Fitting a minibinder to an FMN reductase-like protein

A binder must give a protein surface something in exchange for the water it displaces. The site considered here, on an NADPH-dependent FMN reductase-like domain-containing protein from Pseudomonadota, poses this problem in mixed form. Its helices and loops present nonpolar side chains, charges and backbone groups, all to be accommodated by a minibinder of 67 residues.

Target sequence: MAEPAPRCLLVVWHSLTGATAAAVDALCAGAREQGGDGLQVRAVPARDAGAADVLACDALVLATPETLGSISGLMKDFLDRSYYPLLDQCPGLPLGLVVVAGSDGEPTVQQLGRVATGLRWRQVCAPLRLCTRAQSMQAILAPKQLSAQQQAQAHEWGATLGAGLVLGVF

Starting binder sequence: MPSLKGLSPKERRRQIRRRRLNDALVNGEYEDEEFAGMLEEAIEEEENPKAKEFFQLLLSITRRRMQ

Predicted starting complex, target first:
């Protein structure tokens, strides 16, 4: 029997200070390690992503910083441009949420949850919520960064999602 | 439960266990120790080798966090 085509994990992301980009890099590495040849991971900036990308994937990750208590502007732009084309088109699409925040992140997780419900996407694991407060309290002028522990968290979260897709559990 | 109708008692127990594991994974409601125990039990009884492999991965991740 020929091997099945690889599953596709799409990561739509936006980053303002680098911390969300670092989380995306780590989770993609974890997913690739567990998925191997059975998984294609596509990380696409929110500015460049659209409904066609979502319709072509087997699972979706939305990765955004929390800015001013909500989804970042470019992530919201992607969702606004994609809402109508995606309505009723991908029910049950496996979804993962990543939110990088200064101190909270929960308002943004809740906003993304409402979008997911409206598009009938299916969350398959707990949102990855990362807070960078310790970094900013130490910083004089340093950019925000993820700790090694937070990068390991993102890596493990991505590994779980990648494995679940390749093994057909999701 | 309507979604479990028609399953043998063994299959029904497996589906209930799977639902509990999925809820824990999606909601994060359990302590790591509790989740590890659920995974150990599921691994012992799981007949699908791909599902067992997934549970083993989750167990290894969970045990790392417990240290």
């Amino acid at each position: 029997m020929a091997e099945p085509a690889p599953r596709c994990l799409l990561v739509v992301w936006h980053s303002l200070t680098g911390a969300t980009a670092a989380a995306v890099d780590a989770l993609c590495a974890g997913a690739r390690e567990q998925g191997g040849d059975g998984l294609q991971v596509r990380a696409v900036p929110a500015r460049d992503a659209g409904a066609a990308d979502v319709l072509a994937c087997d699972a979706l990750v939305l990765a955004t910083p929390e800015t001013l208590g909500s989804i970042s502007g470019l992530m919201k732009d992607f969702l606004d441009r994609s809402y109508y084309p995606l309505l009723d088109q991908c029910p049950g699409l496996p979804l993962g949420l990543v939110v990088v925040a200064g101190s909270d992140g929960e308002p943004t997780v809740q906003q993304l949850g409402r979008v997911a419900t409206g598009l009938r996407w299916r969350q398959v694991c707990a949102p990855l919520r990362l807070c960078t407060r310790a970094q900013s309290m130490q910083a004089i002028l340093a950019p925000k960064q993820l700790s090694a522990q937070q990068q390991a968290q993102a890596h493990e979260w991505g590994a779980t999602l990648g494995a679940g897709l390749v093994l057909g559990v999701f | 439960m309507p979604s479990l109708k028609g399953l043998s008692p063994k299959e029904r127990r497996r589906q209930i266990r799977r639902r509990r594991l999925n809820d824990a994974l999606v909601n994060g409601e359990y302590e790591d120790e509790e989740f590890a125990g659920m995974l150990e039990e599921a691994i012992e009884e799981e007949e699908n080798p791909k599902a067992k492999e997934f549970f083993q991965l989750l167990l290894s991740i969970t045990r790392r966090r417990m240290q």

All structures and binding outcomes here are predicted rather than measured. At the start, binder helix 3 lies along the target helix bearing E156, T160 and L167, while binder helix 1 meets the target loop from V124 to A126. Every swap is made in the binder, and each variant is compared with the parent sequence, meaning the best design so far.

1. The M1R, I61M variant should bind the target far more tightly than the parent sequence. In helix 3, methionine rests against target E156 as isoleucine did, and loop position 1 finds no lasting partner before or after. A flexible, unbranched side chain may settle more easily at 61, but the contacts do not explain so large a gain. Both swaps are carried forward.

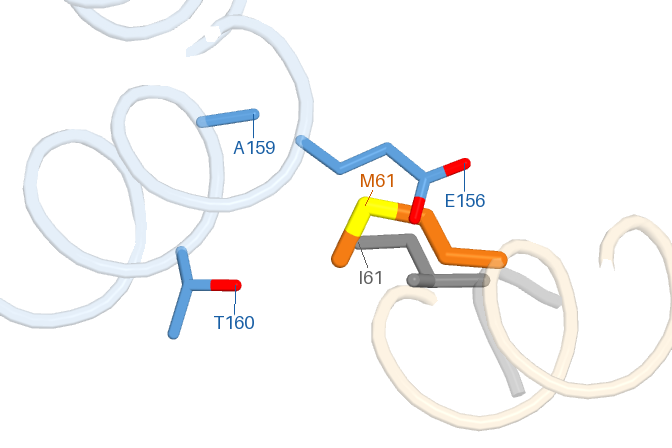
I61M beside target E156, A159 and T160, with the old side chain in gray, the new one in orange and target residues in blue. In every panel, a dashed line is a polar contact in that particular model; only those that persist from model to model count as bonds in the text.

2. The binder is changed by L57A and M61Y. What follows for predicted binding is severe impairment. These helix 3 positions lose their respective contacts with target Q34 and E156, and the binder sits differently. Alanine may be too short to reach, and tyrosine too bulky to replace methionine. The parent sequence stands.

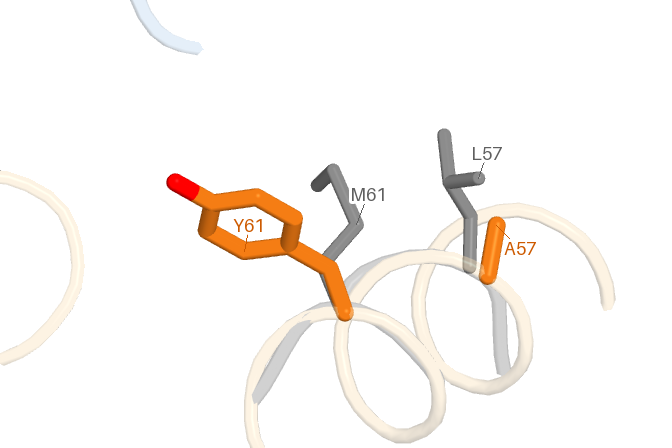
L57A and M61Y, with the old binder laid onto the new pose.

3. The binder is altered by V26Y and L57F. Its modelled grip on the target is thereby greatly loosened. In helix 1, Y26 retains the backbone hydrogen bond to target A126 but gives up valine's contact with target V124. F57 still meets target Q34 and adds target A159 and A163. Touching more surface need not mean fitting it better, and either ring may crowd the interface. Neither swap is kept.

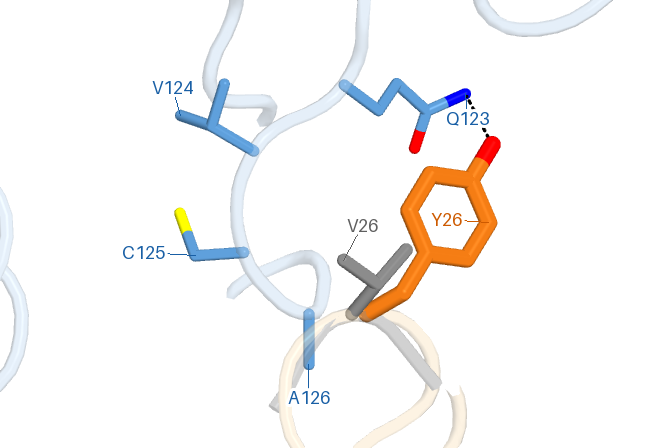
V26Y beside target Q123, V124, C125 and A126.

4. Together, R20E, V26A, F35Y and M61L are predicted to weaken binding. Binder positions 20 and 35 stay clear of the target, A26 and L61 keep their predecessors' partners, and binder L25 gains target T160. The contacts offer no clear cause, although alanine and leucine may fill their places less snugly. The parent sequence is retained.

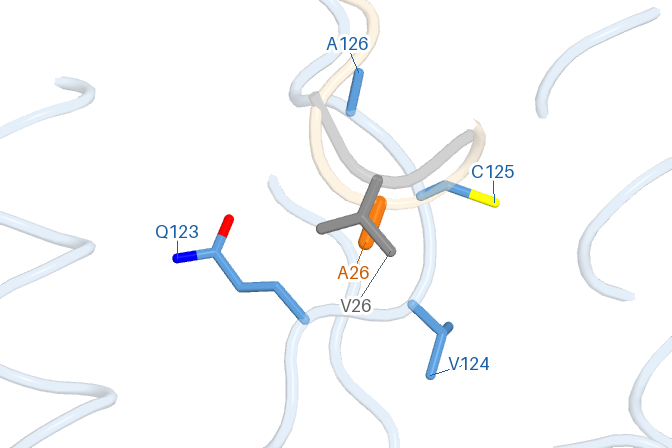
V26A with the target loop from Q123 to A126.

5. In the prediction, K50V with F54A seems to diminish affinity sharply, and no reliable binding arrangement emerges. In the parent's helix 3, K50 leans on target L167, while F54 nestles among target T160, A163, G164, L167, V169 and F170. A methyl group cannot cover that largely nonpolar patch, so loss of the ring is a plausible cause, though K50V may contribute. Both swaps are dropped.

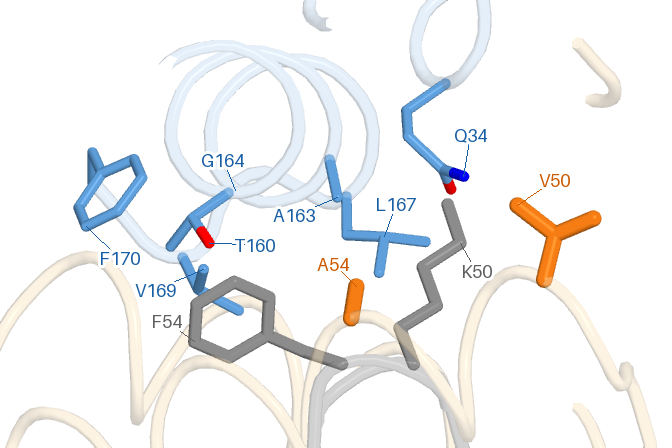
F54A and K50V with target residues including T160, A163, L167 and F170.

6. The F54W, R65H variant should bind much less tightly than the parent sequence. Tryptophan stays on the patch and hydrogen bonds to the backbone of target T160, but binder L57 loses target Q34. Farther along helix 3, histidine replaces arginine's salt bridge to target E156 with a hydrogen bond and close contact. The larger ring, the lost charge pair or both could be responsible, and neither swap is kept.

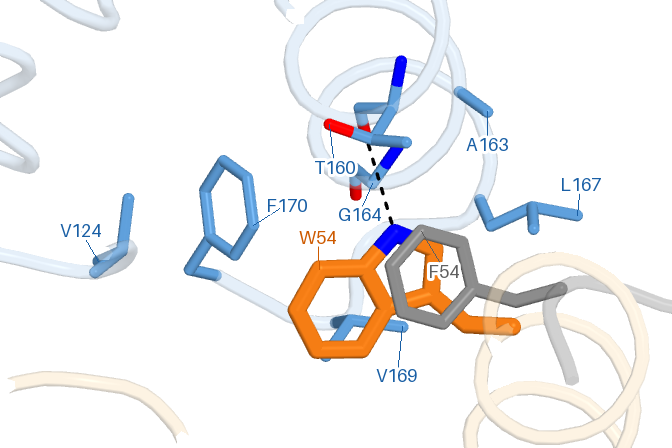
F54W among target residues including T160, G164, L167 and F170.

7. The binder is changed by L25R, K50G, F54E and L57E. The expected result is greatly impaired binding, and the binder can no longer be placed with confidence. L25 had shared a backbone hydrogen bond with target A126, while the other three covered the nonpolar patch and target Q34. Burying carboxylates there is probably costly, and glycine may also destabilize helix 3. The parent sequence stands.

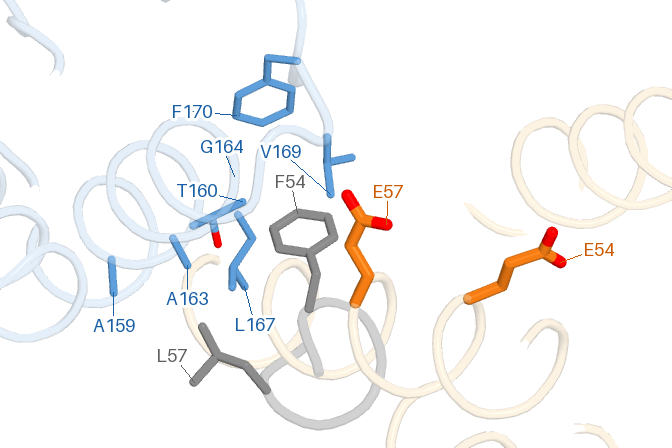
F54E and L57E, with the variant laid onto the earlier design's pose, near target A159, T160, A163 and L167.

8. Q15L, L25F, E53R and F54Y together are predicted to strengthen binding. The binder shifts: L15 in helix 1 now reaches target G168, binder R1 meets target F170 despite the nearby positive charge of target R122, and binder P2 meets target R7. Y54 keeps a ring against target A163, G164, L167 and V169. R53 leaves target L167 and grazes target Q34, while F25 only brushes target C125 and A126. The backbone hydrogen bonds to target A126 disappear, as do binder R65's salt bridge and binder L58's contact with target T160. New contacts around the target's terminal loop may outweigh these losses. All four swaps enter the parent sequence.

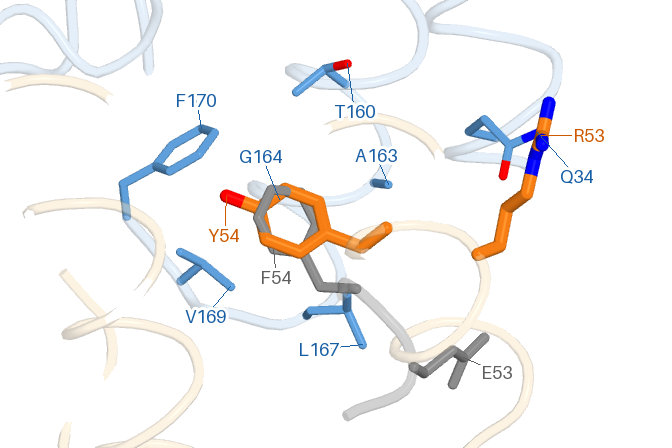
F54Y and E53R with target residues including Q34, A163, L167 and V169.

9. The set L15E, N22L, L57F and M61Q seems to diminish computed affinity greatly, leaving no dependable model of the complex. In the parent, L15 touches target G168, N22 touches target V169 and F170, L57 touches target A159, and M61 spans target C125, E156 and T160. Added polarity at 15 and 61, or altered shape at 22 and 57, could spoil these fits. None is carried forward.

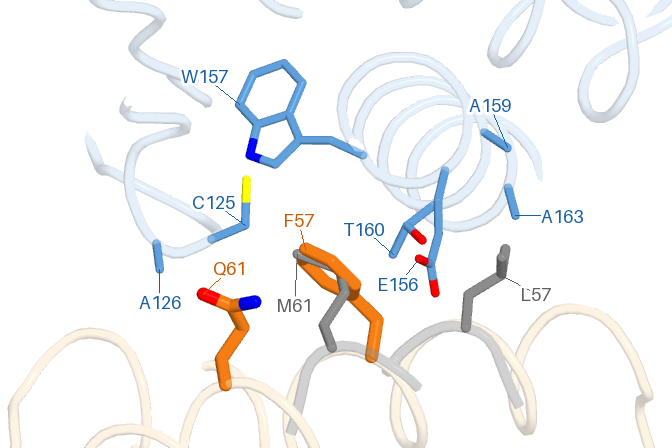
L57F and M61Q with target residues including C125, E156, A159 and T160.

10. The R19A, K50M, L57N, M61K variant should bind far less tightly than the parent sequence. In helix 1, alanine loses arginine's hydrogen bond to the backbone of target G168 and scarcely reaches target V169. K61 keeps none of methionine's contacts, and binder N22, S60 and R64 also lose interactions. M50 adds target A163, and N57 trades target A159 for a hydrogen bond to target T160, apparently too little to compensate. The variant is set aside.

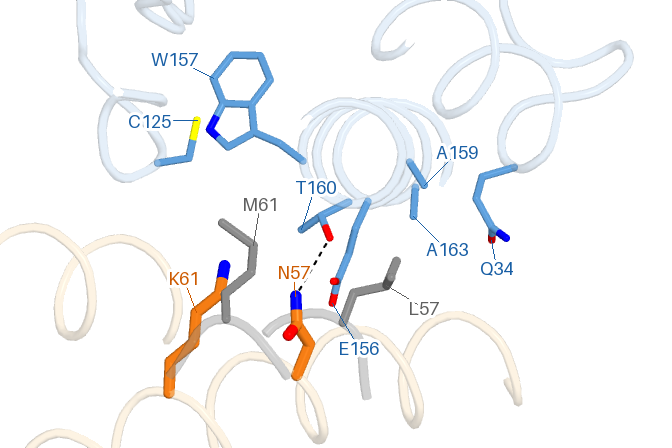
L57N and M61K near target C125, E156, A159 and T160.

11. The binder is changed by R1L and R64I. What follows is a large predicted impairment of binding. Leucine preserves the contact with target F170 and removes a positive charge near target R122, which looks harmless. In helix 3, however, isoleucine forfeits arginine's salt bridge to target E156 and its contact with target Q153. That loss is the readier explanation, although the swaps are not tested separately. Both arginines stay.

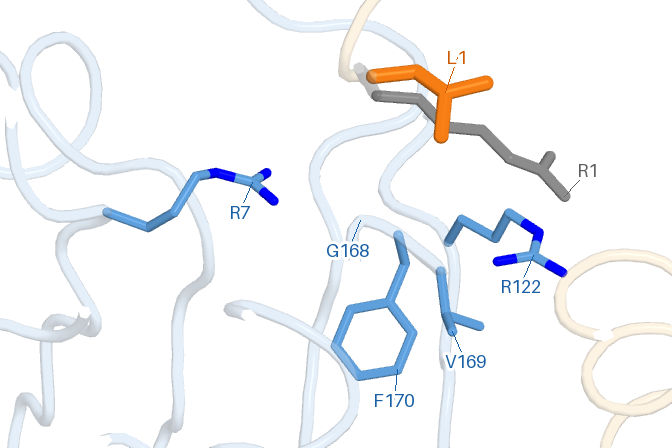
R1L near target R7, R122 and F170.

12. The binder is altered by R1G and L15E. Its grip is expected to loosen. Glycine only skims target F170, and glutamate loses leucine's contact with target G168. Binder P2 and N22 also let go of target R7 and F170, respectively, although binder M61 gains target W157. Reduced cover of the terminal loop may cost more than any relief of charge repulsion returns. The parent sequence is retained.

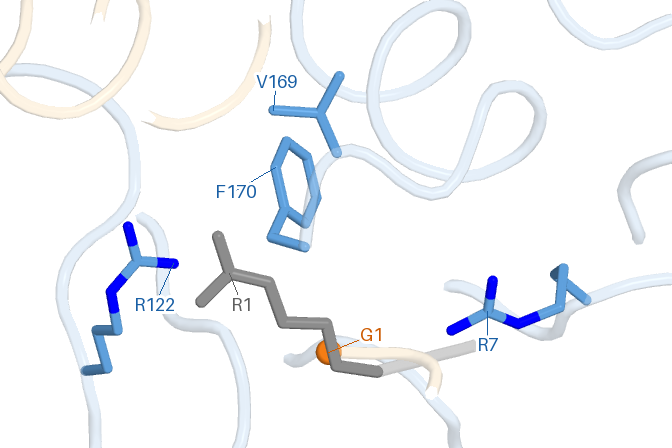
R1G with target R7, R122, V169 and F170.

13. F25R with K50I leaves predicted binding about unchanged. Where phenylalanine made only glancing contact, R25 lies against target C125 and hydrogen bonds to the backbone of target V124. I50 keeps target L167 and adds target A163. Elsewhere, gains and losses may cancel: for example, binder L57 and L58 reach target T160 as binder M61 leaves it. Neither swap is adopted.

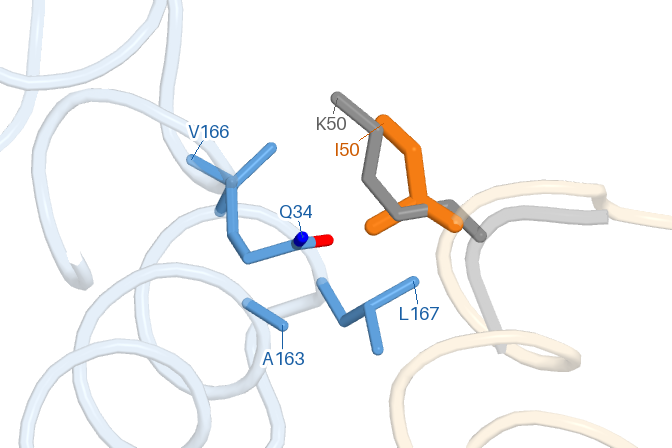
K50I with target Q34, A163, V166 and L167.

14. R18M with P49A seems to enhance modelled affinity. In helix 1, methionine settles against target V169, which arginine had hardly reached, pairing one nonpolar side chain with another. Position 49 has no lasting target contact in either form, but replacing proline may steady helix 3. Either effect could outweigh binder A51's lost contact with target L167. Both swaps join the parent sequence.

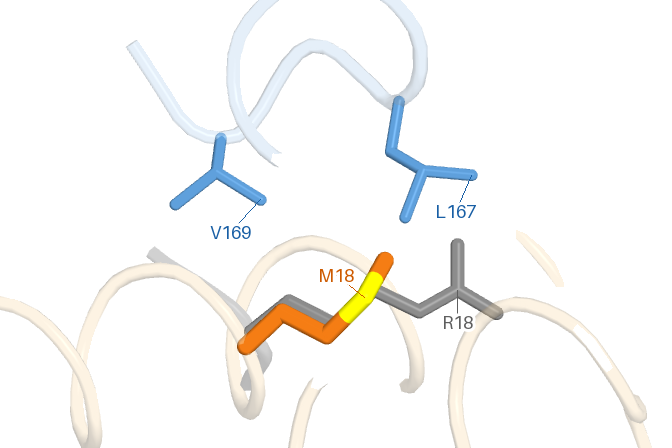
R18M beside target L167 and V169.

15. The Y54F, F55L variant should bind about as well as the parent sequence. Phenylalanine keeps all of tyrosine's partners and adds target F170, while neighboring position 55 stays off the interface. This suggests that the ring at 54 matters more than its hydroxyl group. The parent sequence stays as it is.

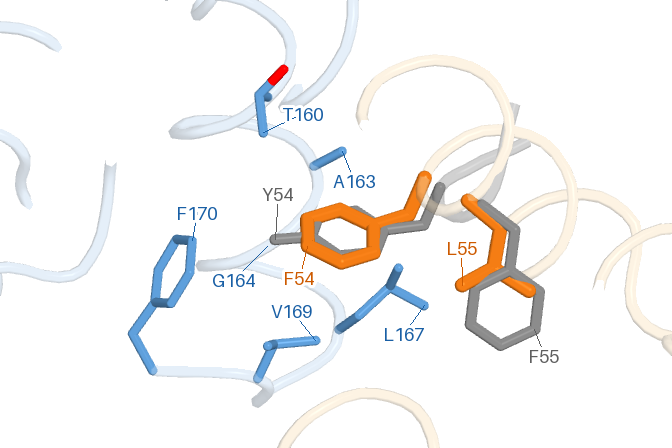
Y54F and F55L with target T160, A163, G164, L167, V169 and F170.

16. The binder is changed by R1Y and R19H. The computed consequence is impaired binding. Tyrosine fails to hold target F170, and binder P2 exchanges target R7 for that residue. Histidine hydrogen bonds to the backbone of target V169 instead of G168 and no longer nestles against the valine. Arginine's long reach may suit either position better, and both arginines remain.

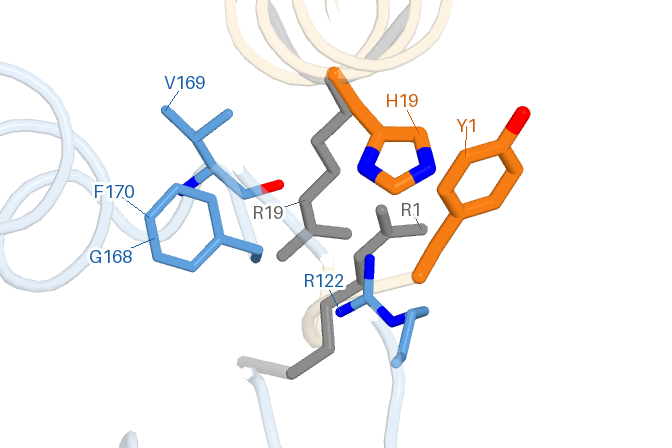
R19H and R1Y with target R122, G168, V169 and F170.

17. The binder is altered by R19I and V26W. Its predicted grip is thereby much loosened. Isoleucine still touches target V169, but its side chain cannot hydrogen bond to target G168. Tryptophan contacts target C125 and A126, where valine met target V124 and C125. Its bulk may displace helix 1, since binder L15 loses target G168 and binder N22 loses its hydrogen bond to the backbone of target V124. Both swaps are dropped.

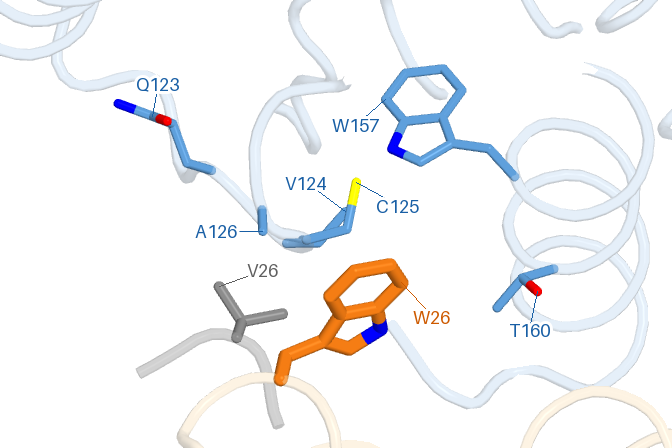
V26W with target Q123 to A126, W157 and T160.

18. P2R with L4M is expected to leave binding essentially unchanged. In the binder's opening loop, R2 keeps target G168 and trades proline's contact with target R7 for a hydrogen bond to the backbone of target V166, apparently an even exchange. Neither residue at position 4 engages the target steadily. The parent sequence stands.

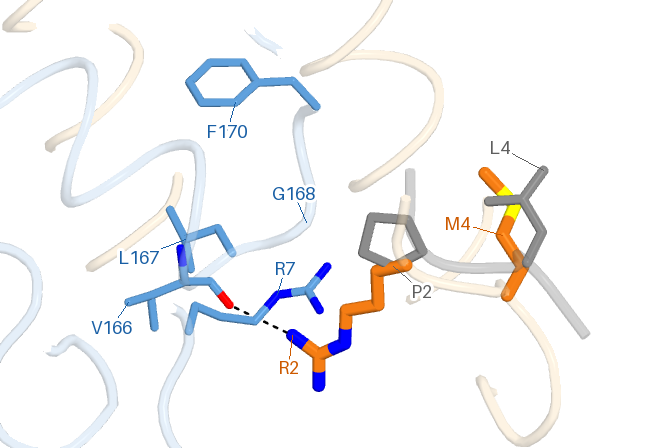
P2R and L4M with target R7, V166, L167, G168 and F170.

19. P2Y with M18F seems to diminish predicted affinity greatly. Y2 loses target R7 but hydrogen bonds to the backbone of target V166 and touches target L167 and G168. F18 keeps target V169 and also reaches target L167, which binder K50 loses. The new rings may crowd that leucine, though the contacts alone do not account for the size of the drop. Neither swap is kept.

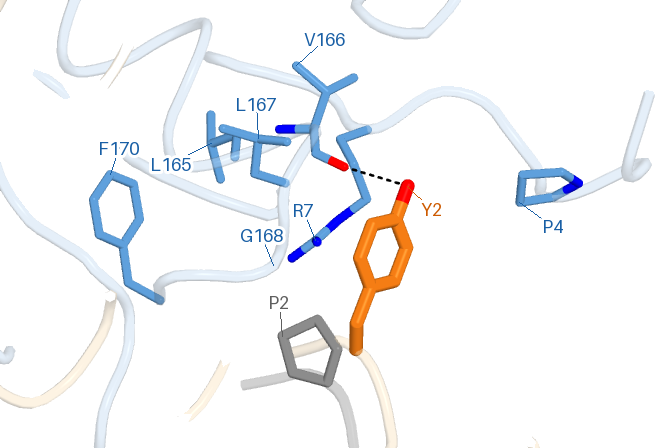
P2Y with target residues including R7, V166, L167 and G168.

The best design overall is variant 14, which is predicted to bind far better than the starting binder. It carries M1R, Q15L, R18M, L25F, P49A, E53R, F54Y and I61M.

Final binder sequence: RPSLKGLSPKERRRLIRMRRLNDAFVNGEYEDEEFAGMLEEAIEEEENAKAKRYFQLLLSMTRRRMQ

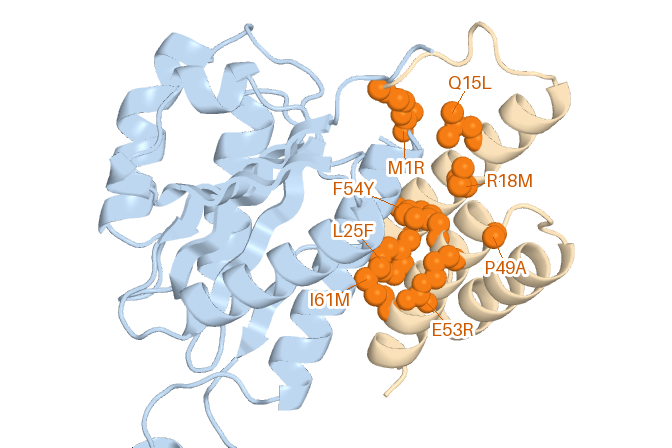
The whole final complex, with the target in pale blue, the binder in pale orange and side chains that differ from the start as orange spheres.

Because every variant combines swaps, the preferences of single positions remain inferences. On binder helix 3, the predictions favor phenylalanine or tyrosine at 54, covering the target patch around A163, G164, L167 and V169. They also favor leucine at 57 against target A159 and flexible methionine at 61 against target E156 and T160. Binder S60 and R64 supply a hydrogen bond and a salt bridge to target E156.

Around the target's terminal loop, G168 to F170, the predictions favor nonpolar L15 and M18, hydrogen-bonding R19, and arginine at binder position 1. Binder N22 links that loop to the backbone of target V124, while compact V26 fits against target V124 and C125. Binder positions 2, 4, 25, 50 and 55 tolerate some change. The swaps to avoid are those that accompany weaker predicted binding: alanine, glutamate or tryptophan at 54; aromatic rings at 26, 57 or 61, or at 2 and 18 together; glutamate at 15; polar or charged side chains at 57 or 61; and loss of arginine at 1, 19 or 64.